User: How does this starting nanobody sit on its target, a Fur family transcriptional regulator from Bacteroidota?

Target: MEQDDSIWKRHQLRPTPCRRMVMECLDTSGRAMSEREIRLAVGEEFDRTTLYRNMISLEENGFIHRIVVAQGVVKYAANPDNQPAQRHAHFFCKHCGNVWCLRQAQTFKVEIPLGFQVEEEEIVVRGLCRACQEA

Nanobody: QVKLQESGGGLVQPGGSLRLSCASSVPLSSILRMGWYRQAPGKQRELVAGIWLSGFAVYADSVKGRFTISRDDAKNTVFLQMNSLTTEDTAVYYCNAIELPLRGLGEYWGQGTQVTVSS

Modelled complex:
């Protein structure tokens, strides 16, 4: 899908070449991608610091979301319609490390005790993907 | 495997033009990004221009306004139109392709084509 300049203006975010390349990768990936995979796809035109800063901006503005599936395992996925993601679960394959968004999956509502402040909620389903089951 | 075949290089005088072609053995719809890199003697390879599946294009600052990258999906070919050439553009130009993420992000290179700009 072509990236519309009006989407960037609605989010008050300049569509730098780096940001557009990252979105191109994630919109076509079919799965969440690590920073390393994103760097491979966009090439070495931008150093790691520049890429990281642009990814933070994309996340802060609702274009992508970060998925923490384990200590030191962080993935990124594009948000549908470039809107902040609705709550959903993620599937993590323990063998290949790939992560998918389970957008049709429903999660349990968690009752939070009075006086607790929720800052973040993540639901991760762990297992083996189809390809890795055949390995 | 994606096979890439460059053509169109050669010798040209300063101020002249050349058009490079890169034919792909697979449909361009299966490629996330195609582009041109160049390497002059004693220098590192550098990006010249890239074009994404969406048609989004980027250019190195040194070639903006002079070079144009384009794609012809019916011919499975990406072009680089190079105008107003200077001796600083002398290099081997390589076609590069990166497959869609769903296809594994494979990276492929052509064999290179020499562009020489001299008076």
């Amino acid at each position: 899908m072509e990236q519309d300049d009006s989407i960037w203006k609605r989010h008050q975010l300049r569509p730098t070449p780096c940001r557009r390349m990252v979105m191109e990768c994630l919109d076509t990936s079919g799965r969440a991608m690590s920073e390393r995979e994103i760097r491979l796809a966009v090439g070495e035109e931008f150093d790691r610091t520049t890429l990281y800063r642009n990814m933070i901006s994309l996340e802060e503005n609702g274009f992508i979301h970060r998925i923490v599936v384990a200590q030191g395992v962080v993935k990124y996925a594009a948000n549908p319609d470039n809107q902040p993601a609705q709550r959903h679960a993620h599937f993590f394959c323990k063998h290949c490390g790939n992560v998918w968004c389970l957008r049709q999956a429903q999660t349990f509502k968690v009752e939070i005790p009075l006086g607790f402040q929720v800052e973040e909620e993540e639901i991760v389903v762990r297992g083996l993907c189809r390809a890795c089951q055949e390995a | 495997q994606v096979k890439l075949q460059e053509s169109g290089g050669g010798l040209v005088q300063p101020g002249g033009s050349l058009r490079l072609s890169c034919a792909s053995s697979v449909p361009l719809s299966s490629i996330l990004r195609m582009g041109w890199y160049r390497q002059a003697p004693g220098k590192q390879r550098e990006l010249v221009a890239g074009i994404w599946l969406s048609g989004f294009a980027v250019y190195a600052d040194s070639v903006k306004g002079r070079f144009t990258i384009s794609r012809d999906d019916a011919k499975n070919t990406v072009f680089l139109q190079m105008n107003s050439l200077t001796t600083e553009d002398t290099a081997v130009y390589y076609c590069n392709a990166i497959e869609l993420p769903l296809r594994g992000l494979g990276e492929y290179w052509g064999q290179g084509t020499q562009v020489t700009v001299s008076s």

Reply: Every structure and outcome here comes from prediction, with no binding measured. Numbering is sequential, not an antibody scheme.

The nanobody's CDR2 lies along a target helix, with Trp52, Phe56 and Val58 covering the target's Arg20, Met21 and Glu24, and Ser54 hydrogen-bonding to Glu24. In CDR1, Leu32 touches target Cys25 and Arg33 bonds to the target's Val42 backbone. In CDR3, Pro101 and Leu102 meet the target loop around Ser29, while Leu105 reaches target Glu37. Framework residues Tyr37 and Leu47 contact target Glu45.

User: What does the nanobody mutation p.Arg33Glu do?

Reply: Predicted affinity is far lower. The bond from Arg33 to the target's Val42 backbone gives way to an uncertain pose. Glutamate cannot donate a hydrogen bond to a carbonyl, and nearby target Glu45 may repel it. The starting design remains the running best.

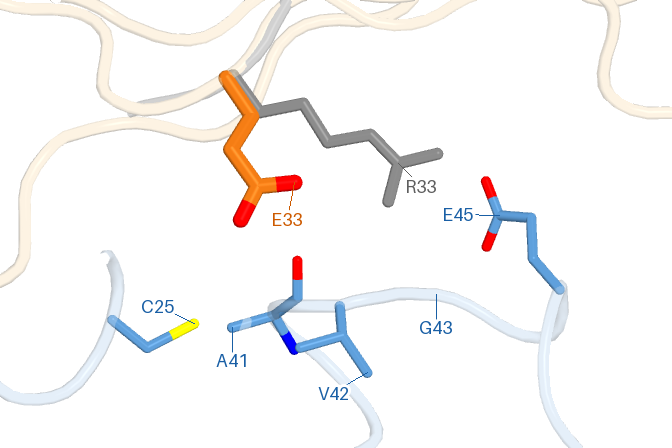
p.Arg33Glu is overlaid on the earlier pose near target Ala41, Val42 and Glu45, with the old side chain gray, the new orange and target residues blue. Here and below, any dashes link polar atoms that lie close in one sampled model; the text goes by what most predictions agree on, which may be fewer bonds.

User: What about p.Leu32Gly, p.Val58Thr and p.Leu102Asn together?

Reply: The modelled interaction gets weaker, so they are dropped. The original side chains touched target Cys25, Met21 and Ser29/Gly30, respectively, and the variant has no reliable placement. Each mutation removes nonpolar surface, a plausible cost that cannot be assigned to any one.

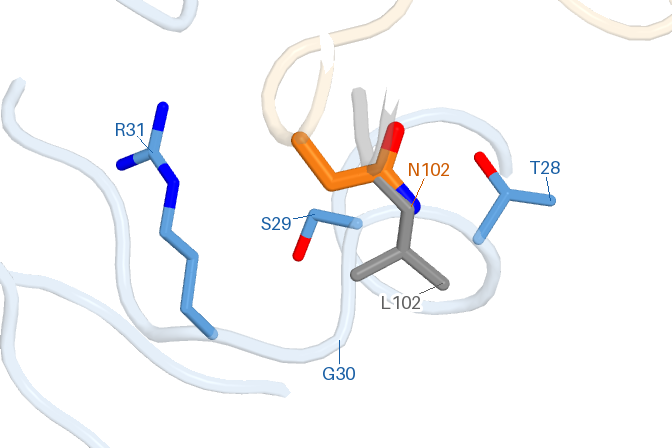
p.Leu102Asn is shown with target Thr28, Ser29, Gly30 and Arg31.

User: And p.Leu32Met with p.Trp52Phe?

Reply: Predicted affinity is higher, making this the running best. Met32 keeps target Cys25 and adds Ser29 and Met33. Phe52 retains target Met21 and Glu24 and adds Cys25, although the nanobody's Tyr37 loses its bond to Glu45. A flexible chain and a smaller ring may fit this helix more closely, but their contributions are not separated.

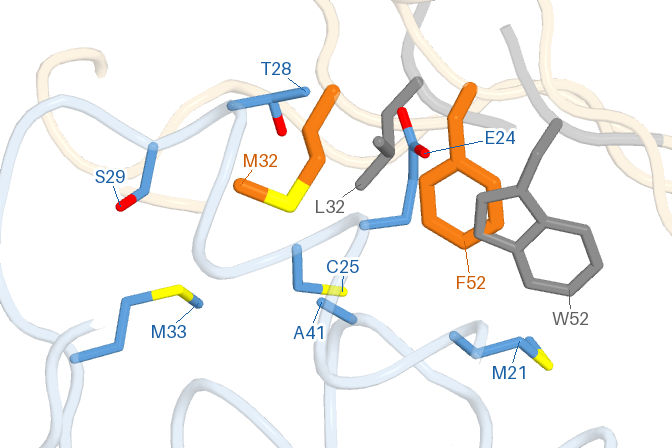
p.Leu32Met and p.Trp52Phe are shown with target Met21, Glu24, Cys25, Ser29 and Met33.

User: How do p.Phe52Ile and p.Ile98Asn fare?

Reply: They make the modelled interaction much weaker and are discarded. Phe52 covered target Met21, Glu24 and Cys25, while CDR3's Ile98 rested on target Leu40 and Ala41. No dependable pose emerges. Losing the flat ring could be responsible, as could putting an amide against a nonpolar patch.

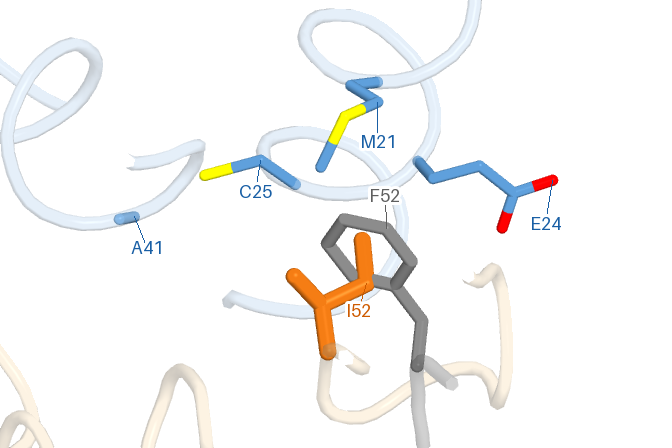
p.Phe52Ile is shown with target Met21, Glu24, Cys25 and Ala41.

User: What happens with p.Phe56Glu?

Reply: This variant has far lower predicted affinity and is set aside. Phe56 lay against target Arg20 and Glu24, whereas the glutamate version cannot be placed with confidence. Pairing with Arg20 might seem attractive, but lost packing and repulsion from Glu24 probably outweigh it.

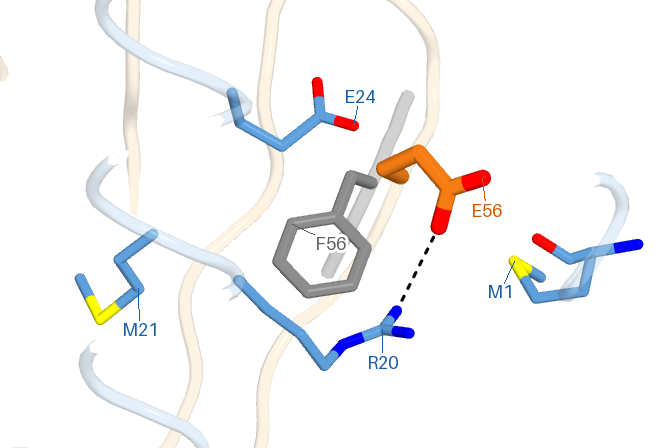
p.Phe56Glu is shown with target Arg20, Met21 and Glu24.

User: Suppose we combine p.Arg33Val, p.Ser54Tyr and p.Leu102Tyr?

Reply: The modelled interaction weakens sharply, and the running best stands. There, Arg33 bonds to the target's Ala41 and Val42 backbone, Ser54 bonds to Glu24, and Leu102 touches Arg31. The new pose is unresolved. Valine has no side-chain donor, and either tyrosine might crowd its site.

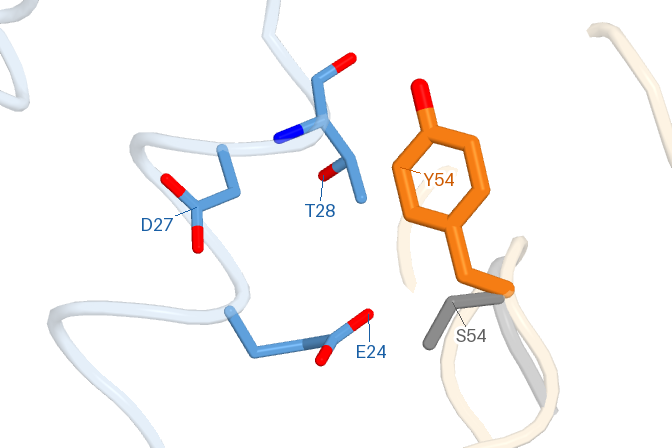
p.Ser54Tyr is overlaid on the earlier pose beside target Glu24, Asp27 and Thr28.

User: What about p.Met32Tyr with p.Pro101Leu?

Reply: Predicted affinity is much lower, so the pair is dropped. Met32 touched target Cys25, Ser29 and Met33, and Pro101 touched Ser29, Arg31 and Met33. With both replaced, the placement is unreliable. They share a patch, so either larger side chain could disturb it.

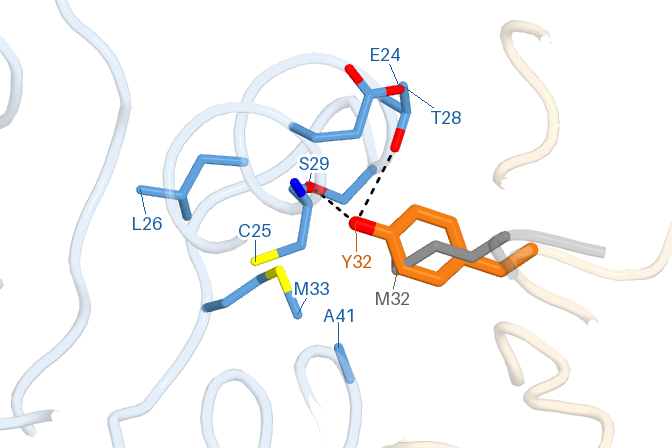
p.Met32Tyr is shown with target Cys25, Thr28, Ser29 and Met33.

User: And p.Pro101Leu alone?

Reply: The modelled interaction gets stronger, and this becomes the running best. Proline's packing is replaced by a backbone hydrogen bond to target Arg31. The nanobody's Met32 and Leu53 gain target Thr28 and its Leu100 gains Ser29, while Leu102 leaves Arg31. Removing proline frees a backbone NH and loosens the loop, which may matter more than leucine's side chain. This also implicates Tyr32 in the previous variant's decline.

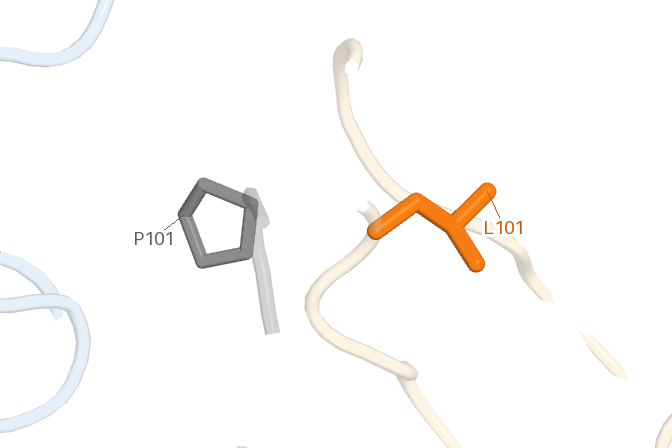
p.Pro101Leu is shown with the old nanobody overlaid on the new pose and no target residue close enough to draw.

User: What follows from p.Leu101Arg and p.Leu105Gln?

Reply: Predicted affinity is lower, and neither is kept. Arg101 preserves the backbone bond to target Arg31, but Gln105 holds only Glu37, giving up Leu40 and Ala41. The nanobody's Leu100 also loses target Arg31, while Ser54 picks up Met1. Lost hydrophobic packing at 105 is a reasonable explanation, though the arginine may contribute.

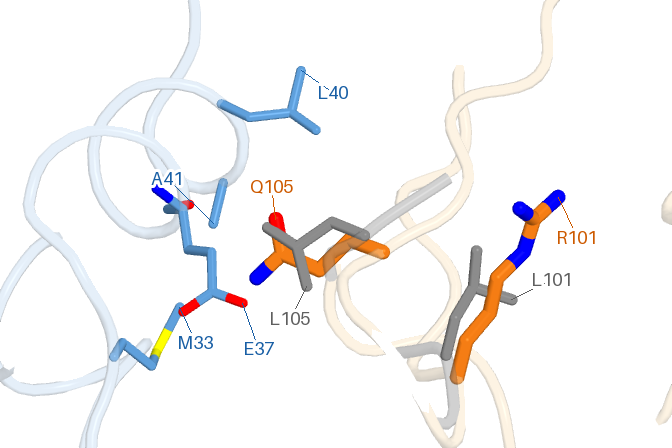
p.Leu105Gln and p.Leu101Arg are shown with target Met33, Glu37, Leu40 and Ala41.

User: How about p.Phe56Leu and p.Leu100Asn?

Reply: Predicted affinity is about the same, leaving the running best in place. Leu56 still covers target Arg20 and Glu24, suggesting that a ring is optional. Asn100 trades contact with target Arg31 for a bond to Ser29's backbone. Other changes may cancel out: the nanobody's Arg103 gains target Ala131 and Cys132 and Ser54 adds a backbone bond to Glu24, while Met32 loses Thr28 and Leu102 loses Cys96.

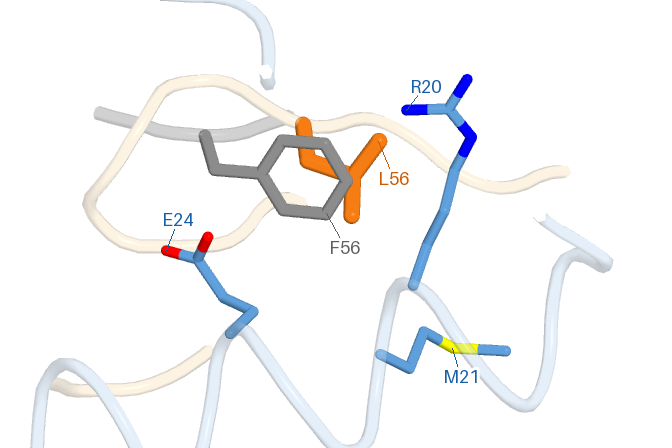
p.Phe56Leu is shown with target Arg20, Met21 and Glu24.

User: What do p.Ser54Asn and p.Leu105Met do?

Reply: Together they weaken the modelled interaction and are not carried forward. Asn54 bonds to target Glu24 as serine did, and Met105 adds target Met33 to leucine's Glu37, Leu40 and Ala41. The contacts do not explain the decline.

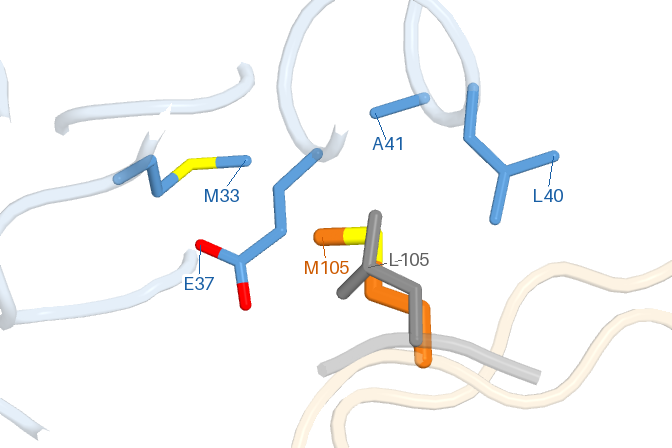
p.Leu105Met is shown with target Met33, Glu37, Leu40 and Ala41.

User: And p.Met32Leu with p.Phe56Tyr?

Reply: The modelled interaction is essentially unchanged, so the running best stays. Leu32 keeps target Thr28 and Ser29 but loses Cys25, and Tyr56 lies against Arg20 and Glu24 as phenylalanine did. The nanobody's Tyr37 regains its bond to target Glu45, without evident net benefit.

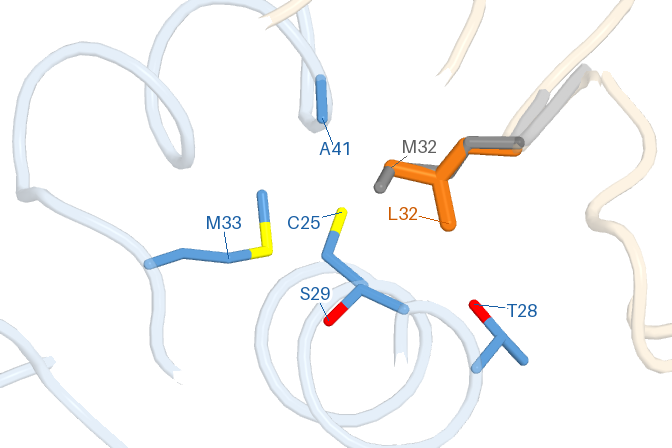
p.Met32Leu is shown with target Cys25, Thr28, Ser29 and Met33.

User: What does p.Phe56Tyr do by itself?

Reply: Predicted affinity holds about level, and Phe56 is retained. Both rings contact target Arg20 and Glu24, so the hydroxyl seems to add little. Comparison with the previous variant suggests that leucine and methionine are roughly interchangeable at nanobody position 32 in this setting.

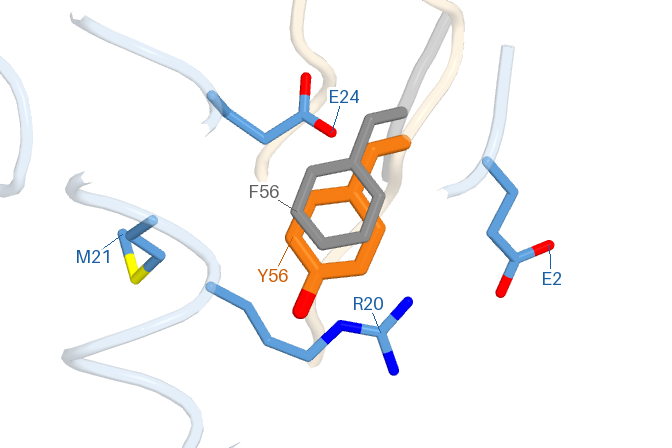
p.Phe56Tyr is shown with target Arg20, Met21 and Glu24.

User: What about p.Arg33Phe, p.Leu53His and p.Arg103Leu?

Reply: The modelled interaction becomes far weaker, and all are discarded. Arg33 bonded to the target's Ala41 and Val42 backbone, Leu53 touched Thr28, and Arg103 bonded to the His95 backbone while resting on Cys96. The variant lacks a trustworthy pose. Both arginine replacements remove hydrogen-bond donors, and histidine makes position 53 more polar, so the cause is unclear.

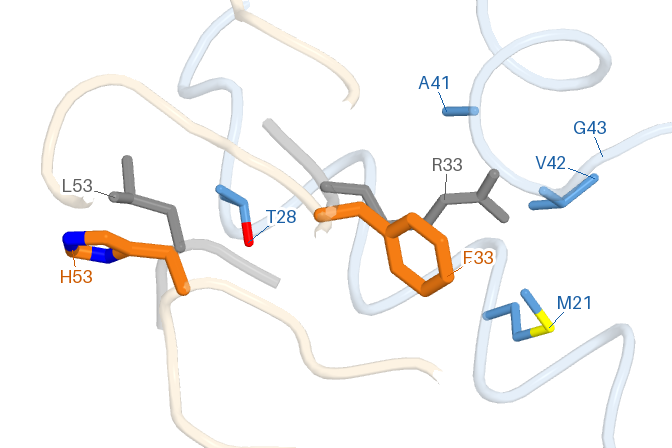
p.Arg33Phe and p.Leu53His are shown with target Thr28, Ala41 and Val42.

User: And p.Arg103Leu alone?

Reply: There is little change in predicted affinity, so Arg103 stays. Leucine gives up the bond to target His95 but keeps Cys96, adds Ala131 and bonds through its backbone to Asn98. The nanobody's Phe52, Leu53 and Leu100 lose target Cys25, Thr28 and Arg31, respectively. The previous variant's drop therefore probably traces to Phe33, His53 or both.

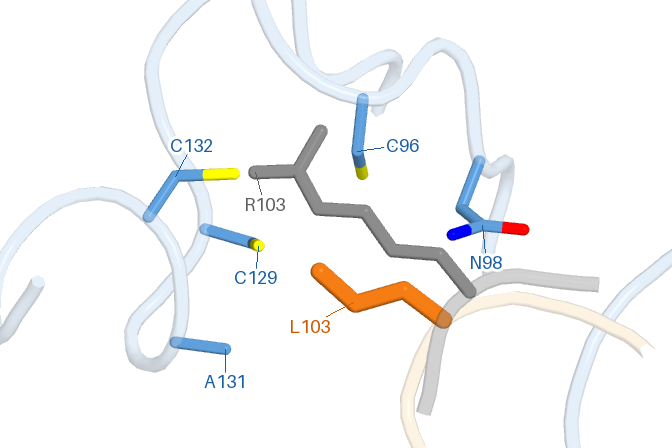
p.Arg103Leu is shown near target Cys96, Asn98 and Ala131, with the old nanobody overlaid on the new pose.

User: How do p.Arg33Lys, p.Leu53Ile and p.Leu100Val fare?

Reply: Predicted affinity is higher, and all three enter the running best. Lys33 preserves the bonds to the target's Ala41 and Val42 backbone, Ile53 still touches Thr28, and Val100 keeps Ser29 but loses Arg31. The nanobody's Leu105 gains target Met33, while Met32 loses Thr28 and Ile98 loses Leu40. These conservative mutations may refine the fit, but the contacts offer no clear reason, and none can be credited alone.

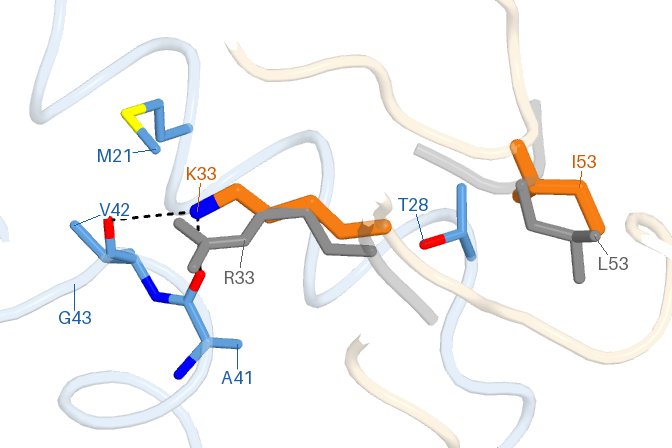
p.Arg33Lys and p.Leu53Ile are shown with target Thr28, Ala41 and Val42.

User: Which design comes out best overall?

Reply: That last variant, carrying p.Leu32Met, p.Arg33Lys, p.Trp52Phe, p.Leu53Ile, p.Leu100Val and p.Pro101Leu. Its predicted affinity is far higher than the starting design's, though confidence in the modelled interface is moderate.

Final nanobody: QVKLQESGGGLVQPGGSLRLSCASSVPLSSIMKMGWYRQAPGKQRELVAGIFISGFAVYADSVKGRFTISRDDAKNTVFLQMNSLTTEDTAVYYCNAIEVLLRGLGEYWGQGTQVTVSS

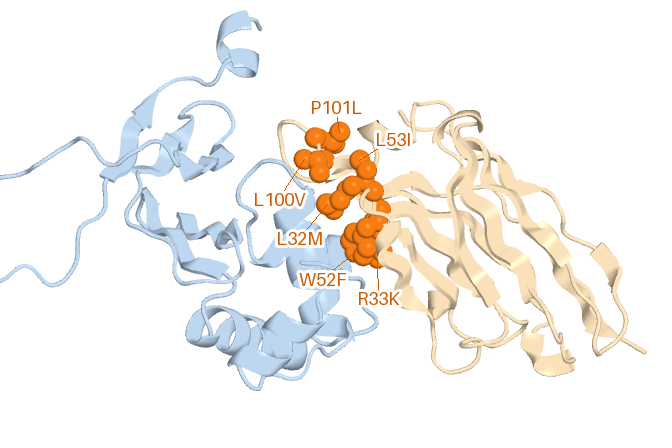
The final complex is shown with the target pale blue, the nanobody pale orange and side chains that differ from the start as orange spheres.

User: So what does this target want from a binder?

Reply: The predictions favor nonpolar cover for the target helix from Arg20 to Thr28: methionine or leucine at nanobody position 32, phenylalanine at 52, an aliphatic residue at 53, and phenylalanine, tyrosine or leucine at 56. Ser54 supplies a small hydrogen-bonding partner for target Glu24. At nanobody position 33, they favor lysine or arginine, donating to the target's Ala41 and Val42 backbone.

In CDR3, they favor leucine over proline at 101, with a backbone bond to target Arg31, and hydrophobic Ile98 and Leu105 against the target's Leu40/Ala41 patch. Leu102 and Arg103 reach the region around target Cys96, though positions 100 and 103 appear tolerant.

The clearest things to avoid are glutamate at nanobody positions 33 or 56 and tyrosine at 32. Removing the donor at 33, enlarging Ser54 or making the hydrophobic contacts at 98 and 105 polar also looks unfavorable in the predictions, although that evidence comes mostly from combined mutations.